Tuning a minibinder for the chloroplast ATP synthase epsilon chain

The target is the chloroplast ATP synthase epsilon chain.

Target sequence: MKLNLYVLTPKRIIWDCEVKEIILSTNSGQIGVLPNHAPINTAVDMGPLRIRLLNDQWLTAVLWSGFARIVNNEIIILGNDAELGSDIDPEEAQQALEIAEANVSRAEGTKELVEAKVALRRARIRVEAVNWIPPSN

Starting binder: MDDDDDDDDDDDDDVPELFARIVMKFFIDMLREDGVSNPENFRRIIKAILKGDEEEPERFKLSPEQWALVPLLFKYPREYPEFREVLRELQQ

Predicted structure:
């Protein structure tokens, strides 16, 4: 049993492949999608997209919000932006997180603090994406 | 520096149009599934998108799923002419 996964942004097709499973971050929390999942339309929150390949290896992408439709074993994800976890350097992600944490700590004023917290959330998501340990059976 | 550059450019040029068509298809399908289908509402929404009137959708009772598409519907016609062309076709 398999799913057809398409991940698109306005600029490019990020992923087009058969998969066994995904774990998707929605505005209601994370959902797991297996073959024969009931139809769903959902907002996609900023966060990781976990993909189980046909060989049972897991890949991670990051979605920067969007929309997903799941019908008849077809998953179409429409993202404002997206990136593959393999394109994220783990050391750079960790360094960006530390910088973002420092910027929140030293932010002055409401505007600077809001911007610093947005950057921190994005940095945390990238680190989470590259450090994720797939579930074991 | 061979035909690969032309093929890549053609693929890149088509992706904004493909994305726009899928976004609009999902939005229209969800309106029809709710049974709140109204040709005048389609025209008003498409007209608002083409004008960049982001407040007009608040006058419709959109579902949470439909609201998730609204930012995409307004952002990309400003950035990609292909979105505007798809929207004009849908007005017909």
């Amino acid at each position: 049993m398999k799913l057809n996964l398409y991940v698109l942004t306005p600029k490019r097709i990020i992923w087009d492949c058969e998969v066994k499973e995904i774990i998707l971050s929605t505005n209601s929390g994370q959902i797991g999608v297996l073959p024969n999942h009931a139809p769903i339309n959902t907002a996609v929150d900023m966060g990781p997209l976990r993909i189980r390949l046909l060989n049972d290896q897991w890949l991670t992408a990051v979605l920067w919000s969007g929309f997903a439709r799941i019908v008849n074993n077809e998953i179409i994800i429409l993202g404002n932006d997206a990136e593959l976890g393999s394109d994220i350097d783990p050391e750079e992600a960790q360094q960006a997180l530390e910088i973002a944490e420092a910027n929140v700590s030293r932010a002055e004023g409401t505007k600077e603090l809001v911007e610093a917290k947005v950057a921190l959330r994005r940095a945390r998501i990238r680190v989470e994406a590259v450090n994720w340990i797939p579930p074991s059976n | 520096m061979d035909d690969d550059d032309d093929d890549d450019d053609d693929d890149d040029d088509d992706v904004p149009e493909l994305f726009a068509r899928i976004v609009m298809k999902f939005f229209i399908d969800m309106l029809r599934e709710d049974g709140v289908s109204n040709p005048e509402n389609f025209r008003r929404i498409i007209k608002a998108i083409l004008k960049g009137d982001e407040e007009e959708p608040e006058r419709f009772k959109l579902s949470p799923e439909q609201w998730a598409l609204v930012p995409l519907l307004f952002k990309y016609p400003r950035e990609y002419p292909e979105f505007r062309e798809v929207l004009r076709e849908l007005q017909q």

Every structure and outcome here is a model's prediction, and none has been checked by experiment.

Trial 1. What does V15F+L18N+L69R+L72Y do to the starting binder, our first template?

Result: It ranks far worse. Binder V15 and L18, on helix 1, originally cover target L8, K11 and R12, while L69 and L72, on helix 4, meet target F67, L78 and N80. The variant has no reliable placement. Polar replacements for leucine may suit these largely hydrophobic patches poorly.

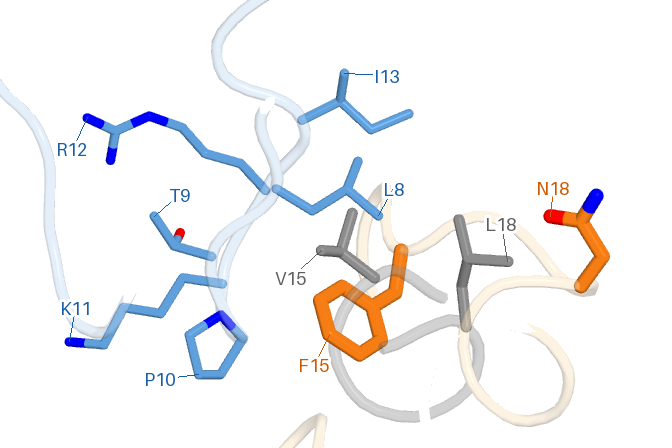
V15F+L18N near target L8, K11 and R12, with old side chains gray, new ones orange and target residues blue. These views use one predicted model apiece and draw its polar contacts as dashes; the text follows the consensus of the predictions, so the two can differ.

Trial 2. How does V15Q+P16I fare?

Result: Predicted affinity falls sharply. In the template, V15 rests against target K11 and R12, and P16 grazes target P10. The variant cannot be placed with confidence, so contacts offer no explanation.

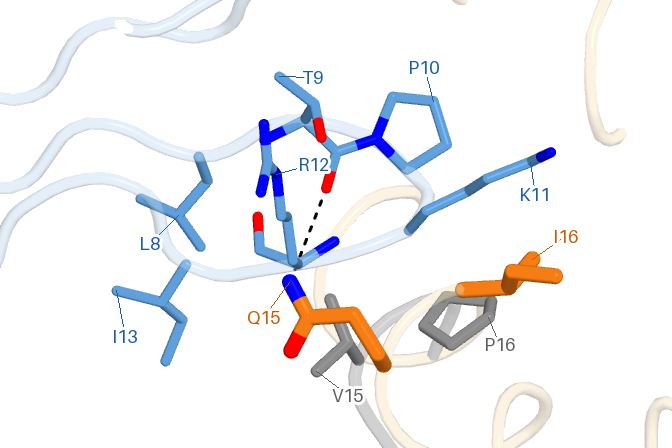
V15Q+P16I beside target P10, K11 and R12.

Trial 3. What about V15I+F19Y+F26Q+E33N?

Result: The modelled interface deteriorates badly, leaving the binder's position uncertain. Binder F19 normally spans target L8, T9, P10 and L78, and F26, further along helix 1, covers target F67, R69, I76 and L78. Burying new polar groups there is plausibly costly.

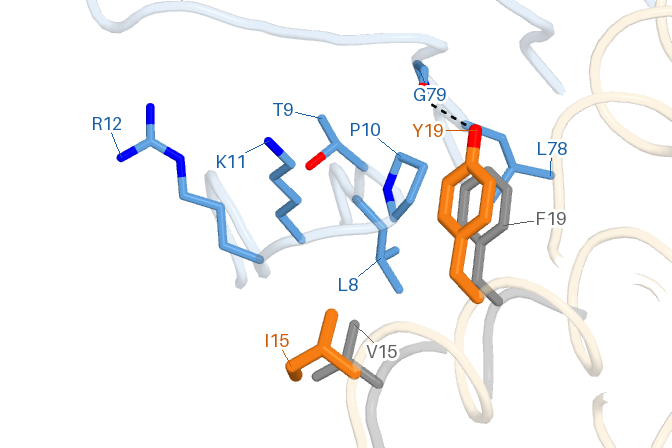
V15I+F19Y near target L8, P10, R12 and L78.

Trial 4. What happens with L69H+L72E on helix 4?

Result: Predicted affinity is much lower, and no convincing complex emerges. The binder's leucines lie against target F67 and L78, where histidine and charged glutamate would probably shed water with little in return.

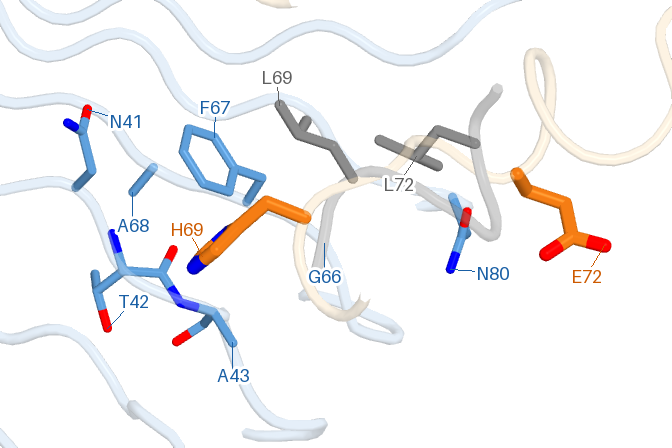
L69H+L72E laid onto the template's pose, near target F67 and N80.

Trial 5. How does V15A+F19L+I22L+L69I compare?

Result: It ranks worse. The binder shifts: A15 has no stable partner, L19 trades target T9, P10 and L78 for K11, R12 and I13, and L22 leaves target L78 for Y6 and L8. Binder I69 still meets target F67. Every swap is nonpolar, suggesting that shape matters too.

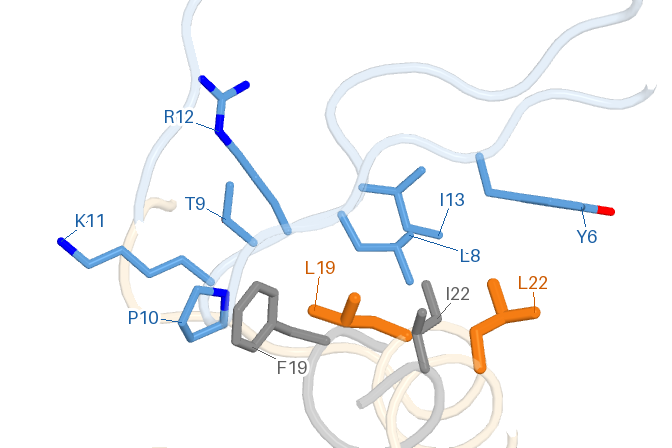
F19L+I22L near target Y6, L8 and I13, with the old binder laid onto the new pose.

Trial 6. What comes of I22W+V23F+F26W?

Result: Predicted affinity falls steeply. These binder positions face the target strands carrying F67, I76 and L78. Larger rings may crowd that surface, though there is no dependable structure to confirm it.

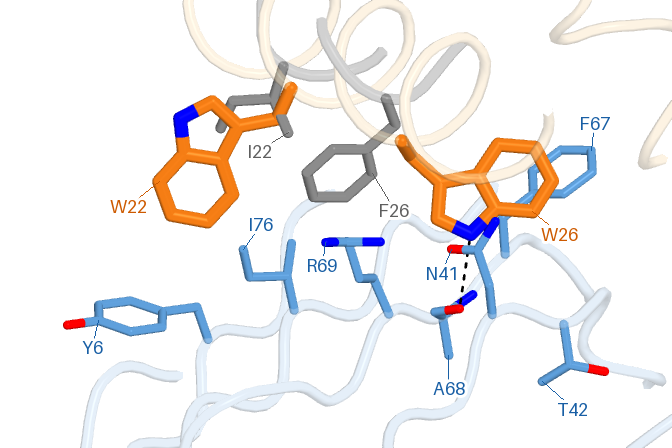
I22W+F26W near target F67, R69 and I76.

Trial 7. What does V15R+Y76H do?

Result: The ranking is essentially unchanged, and the template stays. Binder R15 gives up valine's contact with target K11 and R12, while H76, on helix 4, stays against target P10 and adds a hydrogen bond to its backbone. The effects may cancel.

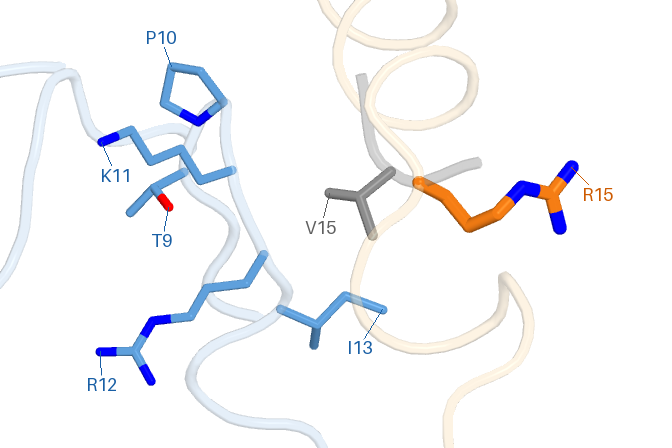
V15R beside target K11 and R12.

Trial 8. And D29E+E33M+L72E?

Result: The design ranks far worse and finds no clear binding position. In the template, D29 forms a salt bridge with target R69, and E33 brushes it. As in trial 4, L72E brings charge to a position facing target L78, a likely but unisolated cause.

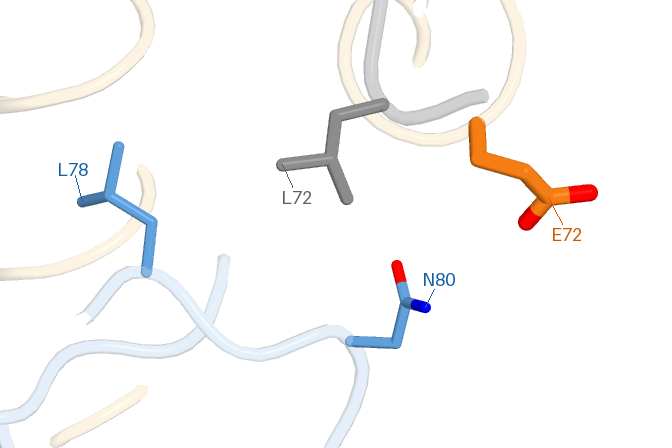
L72E laid onto the template's pose, beside target L78 and N80.

Trial 9. Where does M24A+D29Q+Y76H land?

Result: Predicted affinity rises, and this becomes the template. Binder Q29 only skims target R69, losing the salt bridge, H76 keeps tyrosine's contact with target P10, and position 24 has no lasting partner. These contacts do not explain the gain.

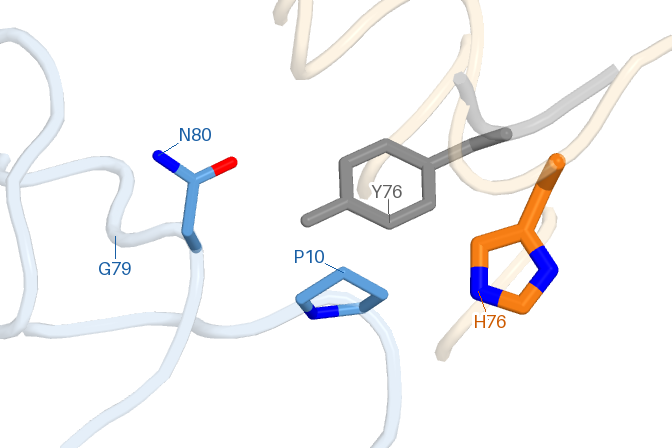
Y76H near target P10, G79 and N80.

Trial 10. What follows from P16I+I22T+E40G+Q91A?

Result: The modelled interface improves, and all the swaps are kept. Unlike proline, isoleucine has a backbone NH, and binder I16 now hydrogen-bonds to the backbone of target P10. Binder T22 stays on target L78, and E33 gains a salt bridge with target R69. Binder positions 40 and 91 lie outside the interface. The new bonds may help, though P16I was also part of the losing pair in trial 2.

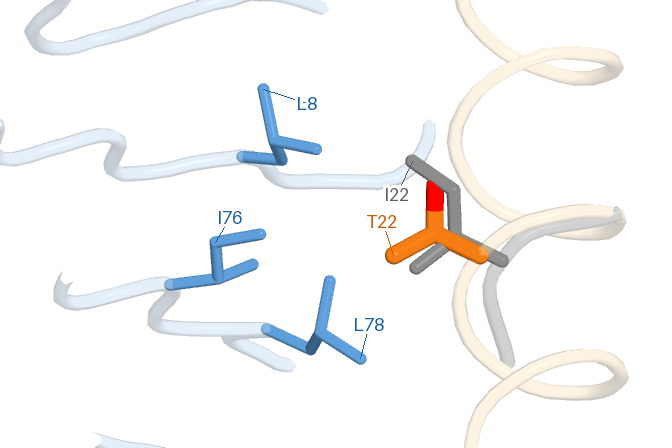
I22T among target L8, I76 and L78.

Trial 11. What is the effect of F19L+Q29M?

Result: Predicted affinity is far lower, with no trustworthy placement. Binder Q29 hardly reaches target R69, whereas F19 nestles among target L8, T9, P10, L78 and G79. Losing that broad ring seems the likelier cause, in keeping with trial 5.

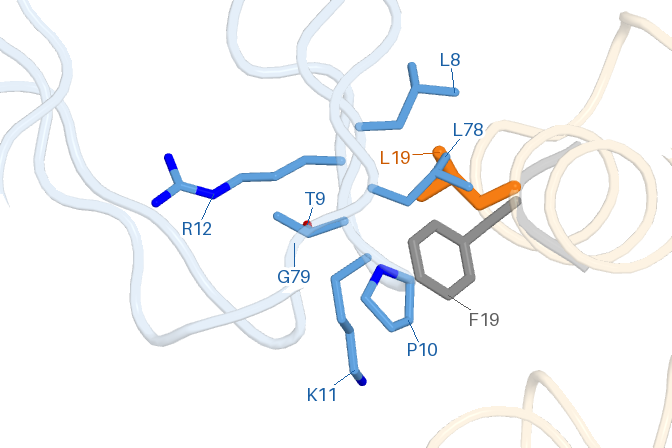
F19L laid onto the template's pose, near target L8, P10 and L78.

Trial 12. How about V23A+F26V?

Result: It ranks better and takes over as the template. Both binder positions draw back from target L78, but V26 retains target F67, R69 and I76. Binder L18 now reaches target I13, and T22 reaches target L8. Smaller side chains may let helix 1 settle more snugly, which would also fit trial 6.

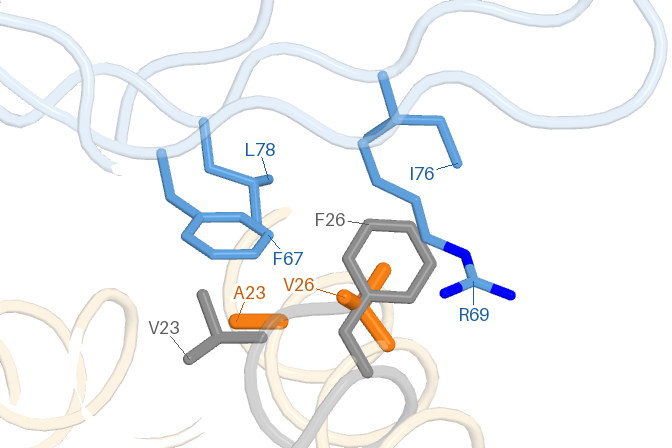
V23A+F26V facing target F67, R69, I76 and L78.

Trial 13. What does V15M+I16P+A68W+L72K bring?

Result: The modelled interface deteriorates sharply. Binder M15 reaches further, to target L8 and I13, but P16 cannot donate the backbone hydrogen bond to target P10. On helix 4, W68 trades target A43 for G66, and K72 loses target L78. The losses probably outweigh the added packing.

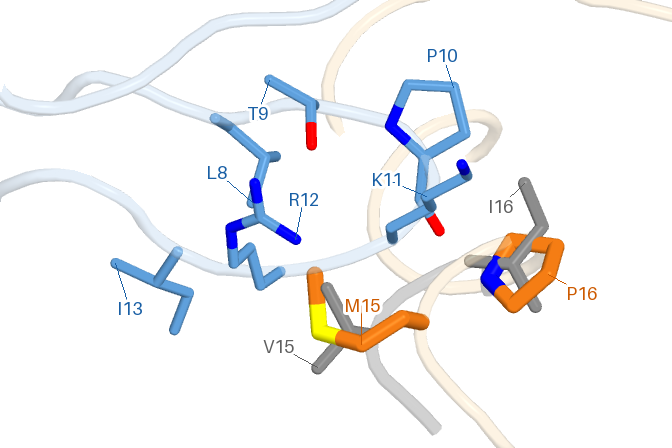
V15M+I16P near target L8, P10 and I13.

Trial 14. How does M30F+E33W+E65I+H76A turn out?

Result: It ranks much worse, and its position on the target is unresolved. The swaps remove the side chains behind binder E33's salt bridge to target R69 and H76's hydrogen bond to target N80. They also alter M30 and E65, both against target N41. Any of these could matter.

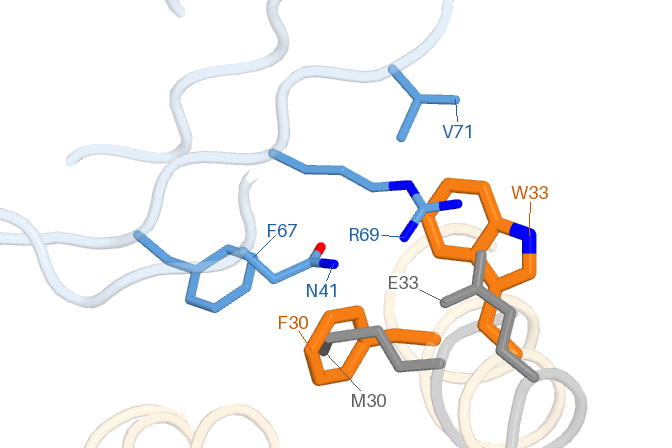
M30F+E33W laid onto the template's pose, near target N41, F67 and R69.

Trial 15. What happens with V15Q+L73M?

Result: Predicted affinity is lower. Binder Q15 meets target K11 and R12 just as valine does, and position 73 has no persistent partner before or after. The contacts leave the drop unexplained.

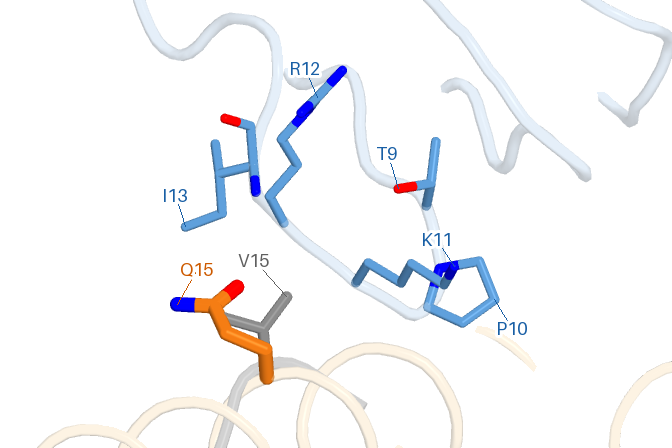
V15Q beside target K11 and R12.

Trial 16. What about D12P+A20G+N41E in the binder?

Result: Predicted affinity falls a long way. None of these positions holds a regular target contact, yet binder I16 loses its bond to target P10, and K75 leaves target N80. The effect may be indirect, perhaps through glycine loosening helix 1.

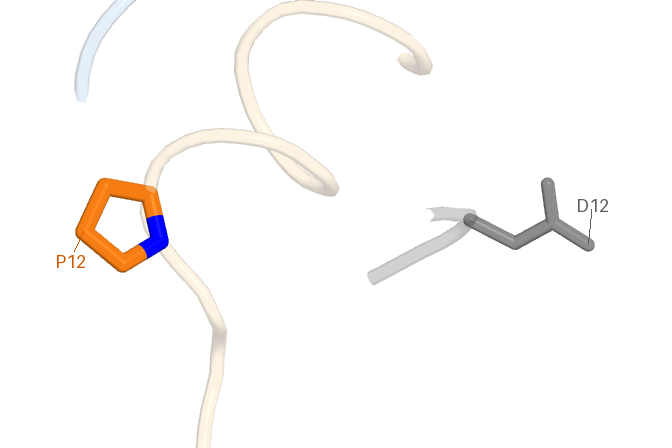
D12P, with the old binder laid onto the new pose and no target residue close enough to draw.

Trial 17. How does V15M+L69D+K75Y+H76W compare?

Result: It ranks far worse. Binder M15 spreads onto target L8 and I13, and Y75 and W76 stay with target N80. However, D69 scarcely reaches target F67, and binder I16's bond to target P10 disappears. A short, charged side chain is probably a poor substitute for leucine against an aromatic ring.

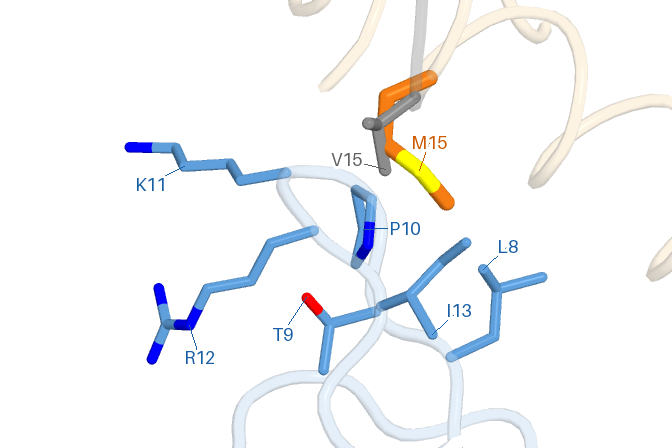
V15M near target L8, K11, R12 and I13.

Trial 18. What comes of V15Q+N38T+I46L+P81G?

Result: The modelled interface deteriorates. Binder Q15 hydrogen-bonds to the backbone of target T9, but I16 loses its bond to target P10, possibly a poor exchange. The other swaps sit outside the interface and could act through the fold.

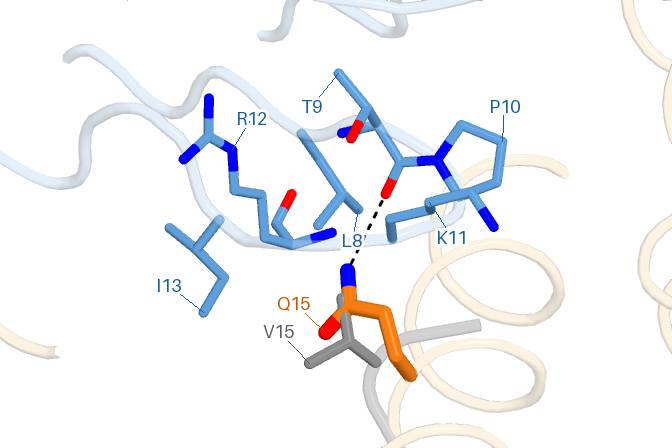
V15Q near target T9, P10, K11 and R12.

Trial 19. What does V15Q+R43K+P81G do?

Result: Predicted affinity is much lower. Binder Q15 bonds to the backbone of target T9 and R12, while I16 again loses its bond to target P10. Binder K75 and H76 stop packing against target N80, and positions 43 and 81 have no stable target partner. Extra hydrogen bonds apparently do not make up for the losses.

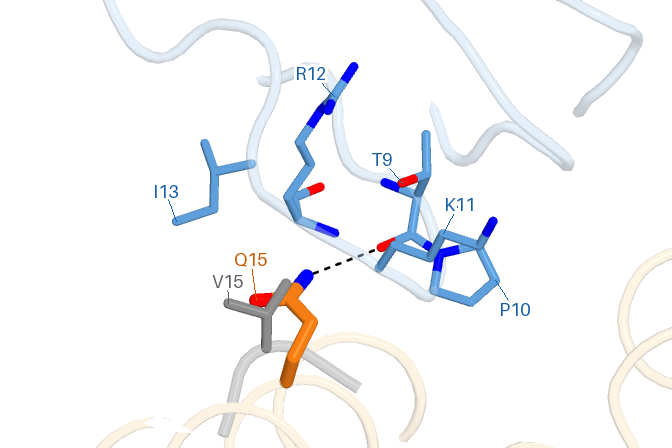
V15Q beside target T9, K11 and R12.

The best design is the template from trial 12, which ranks far better than the start and carries P16I+I22T+V23A+M24A+F26V+D29Q+E40G+Y76H+Q91A. Its interface is predicted with confidence.

Final binder: MDDDDDDDDDDDDDVIELFARTAAKVFIQMLREDGVSNPGNFRRIIKAILKGDEEEPERFKLSPEQWALVPLLFKHPREYPEFREVLRELAQ

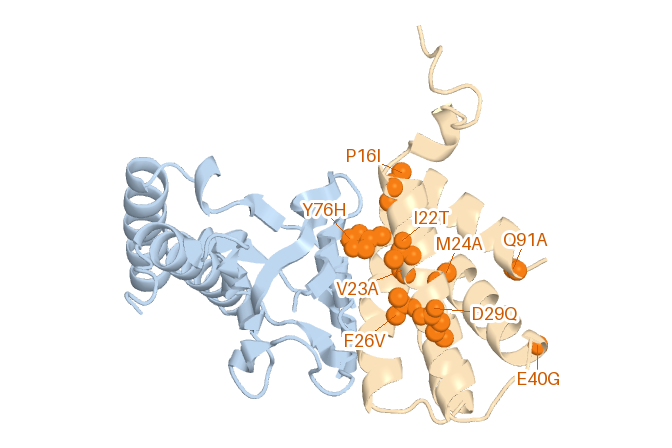
The final complex, with the target pale blue, the binder pale orange and side chains that differ from the start as orange spheres.

The predictions favor a mostly hydrophobic binder face laid across target L8, P10, F67, I76 and L78. On binder helix 1, that means leucine at 18, phenylalanine at 19, methionine at 30 and compact residues such as T22, A23 and V26. On helix 4, it means leucines at 69 and 72. Because swaps came in groups, each preference is an inference.

Around that core, the models favor binder V15 against target K11 and R12, and a backbone NH at binder position 16 for target P10. Binder Q29 and E33 supply polar partners for target R69, while K75 and H76 meet target N80.

The predictions argue against charge at binder positions 69 and 72, added bulk across 22, 23 and 26, replacing F19, and glutamine at 15. Even swaps outside the interface deserve care, since they can disturb the modelled backbone bond to target P10.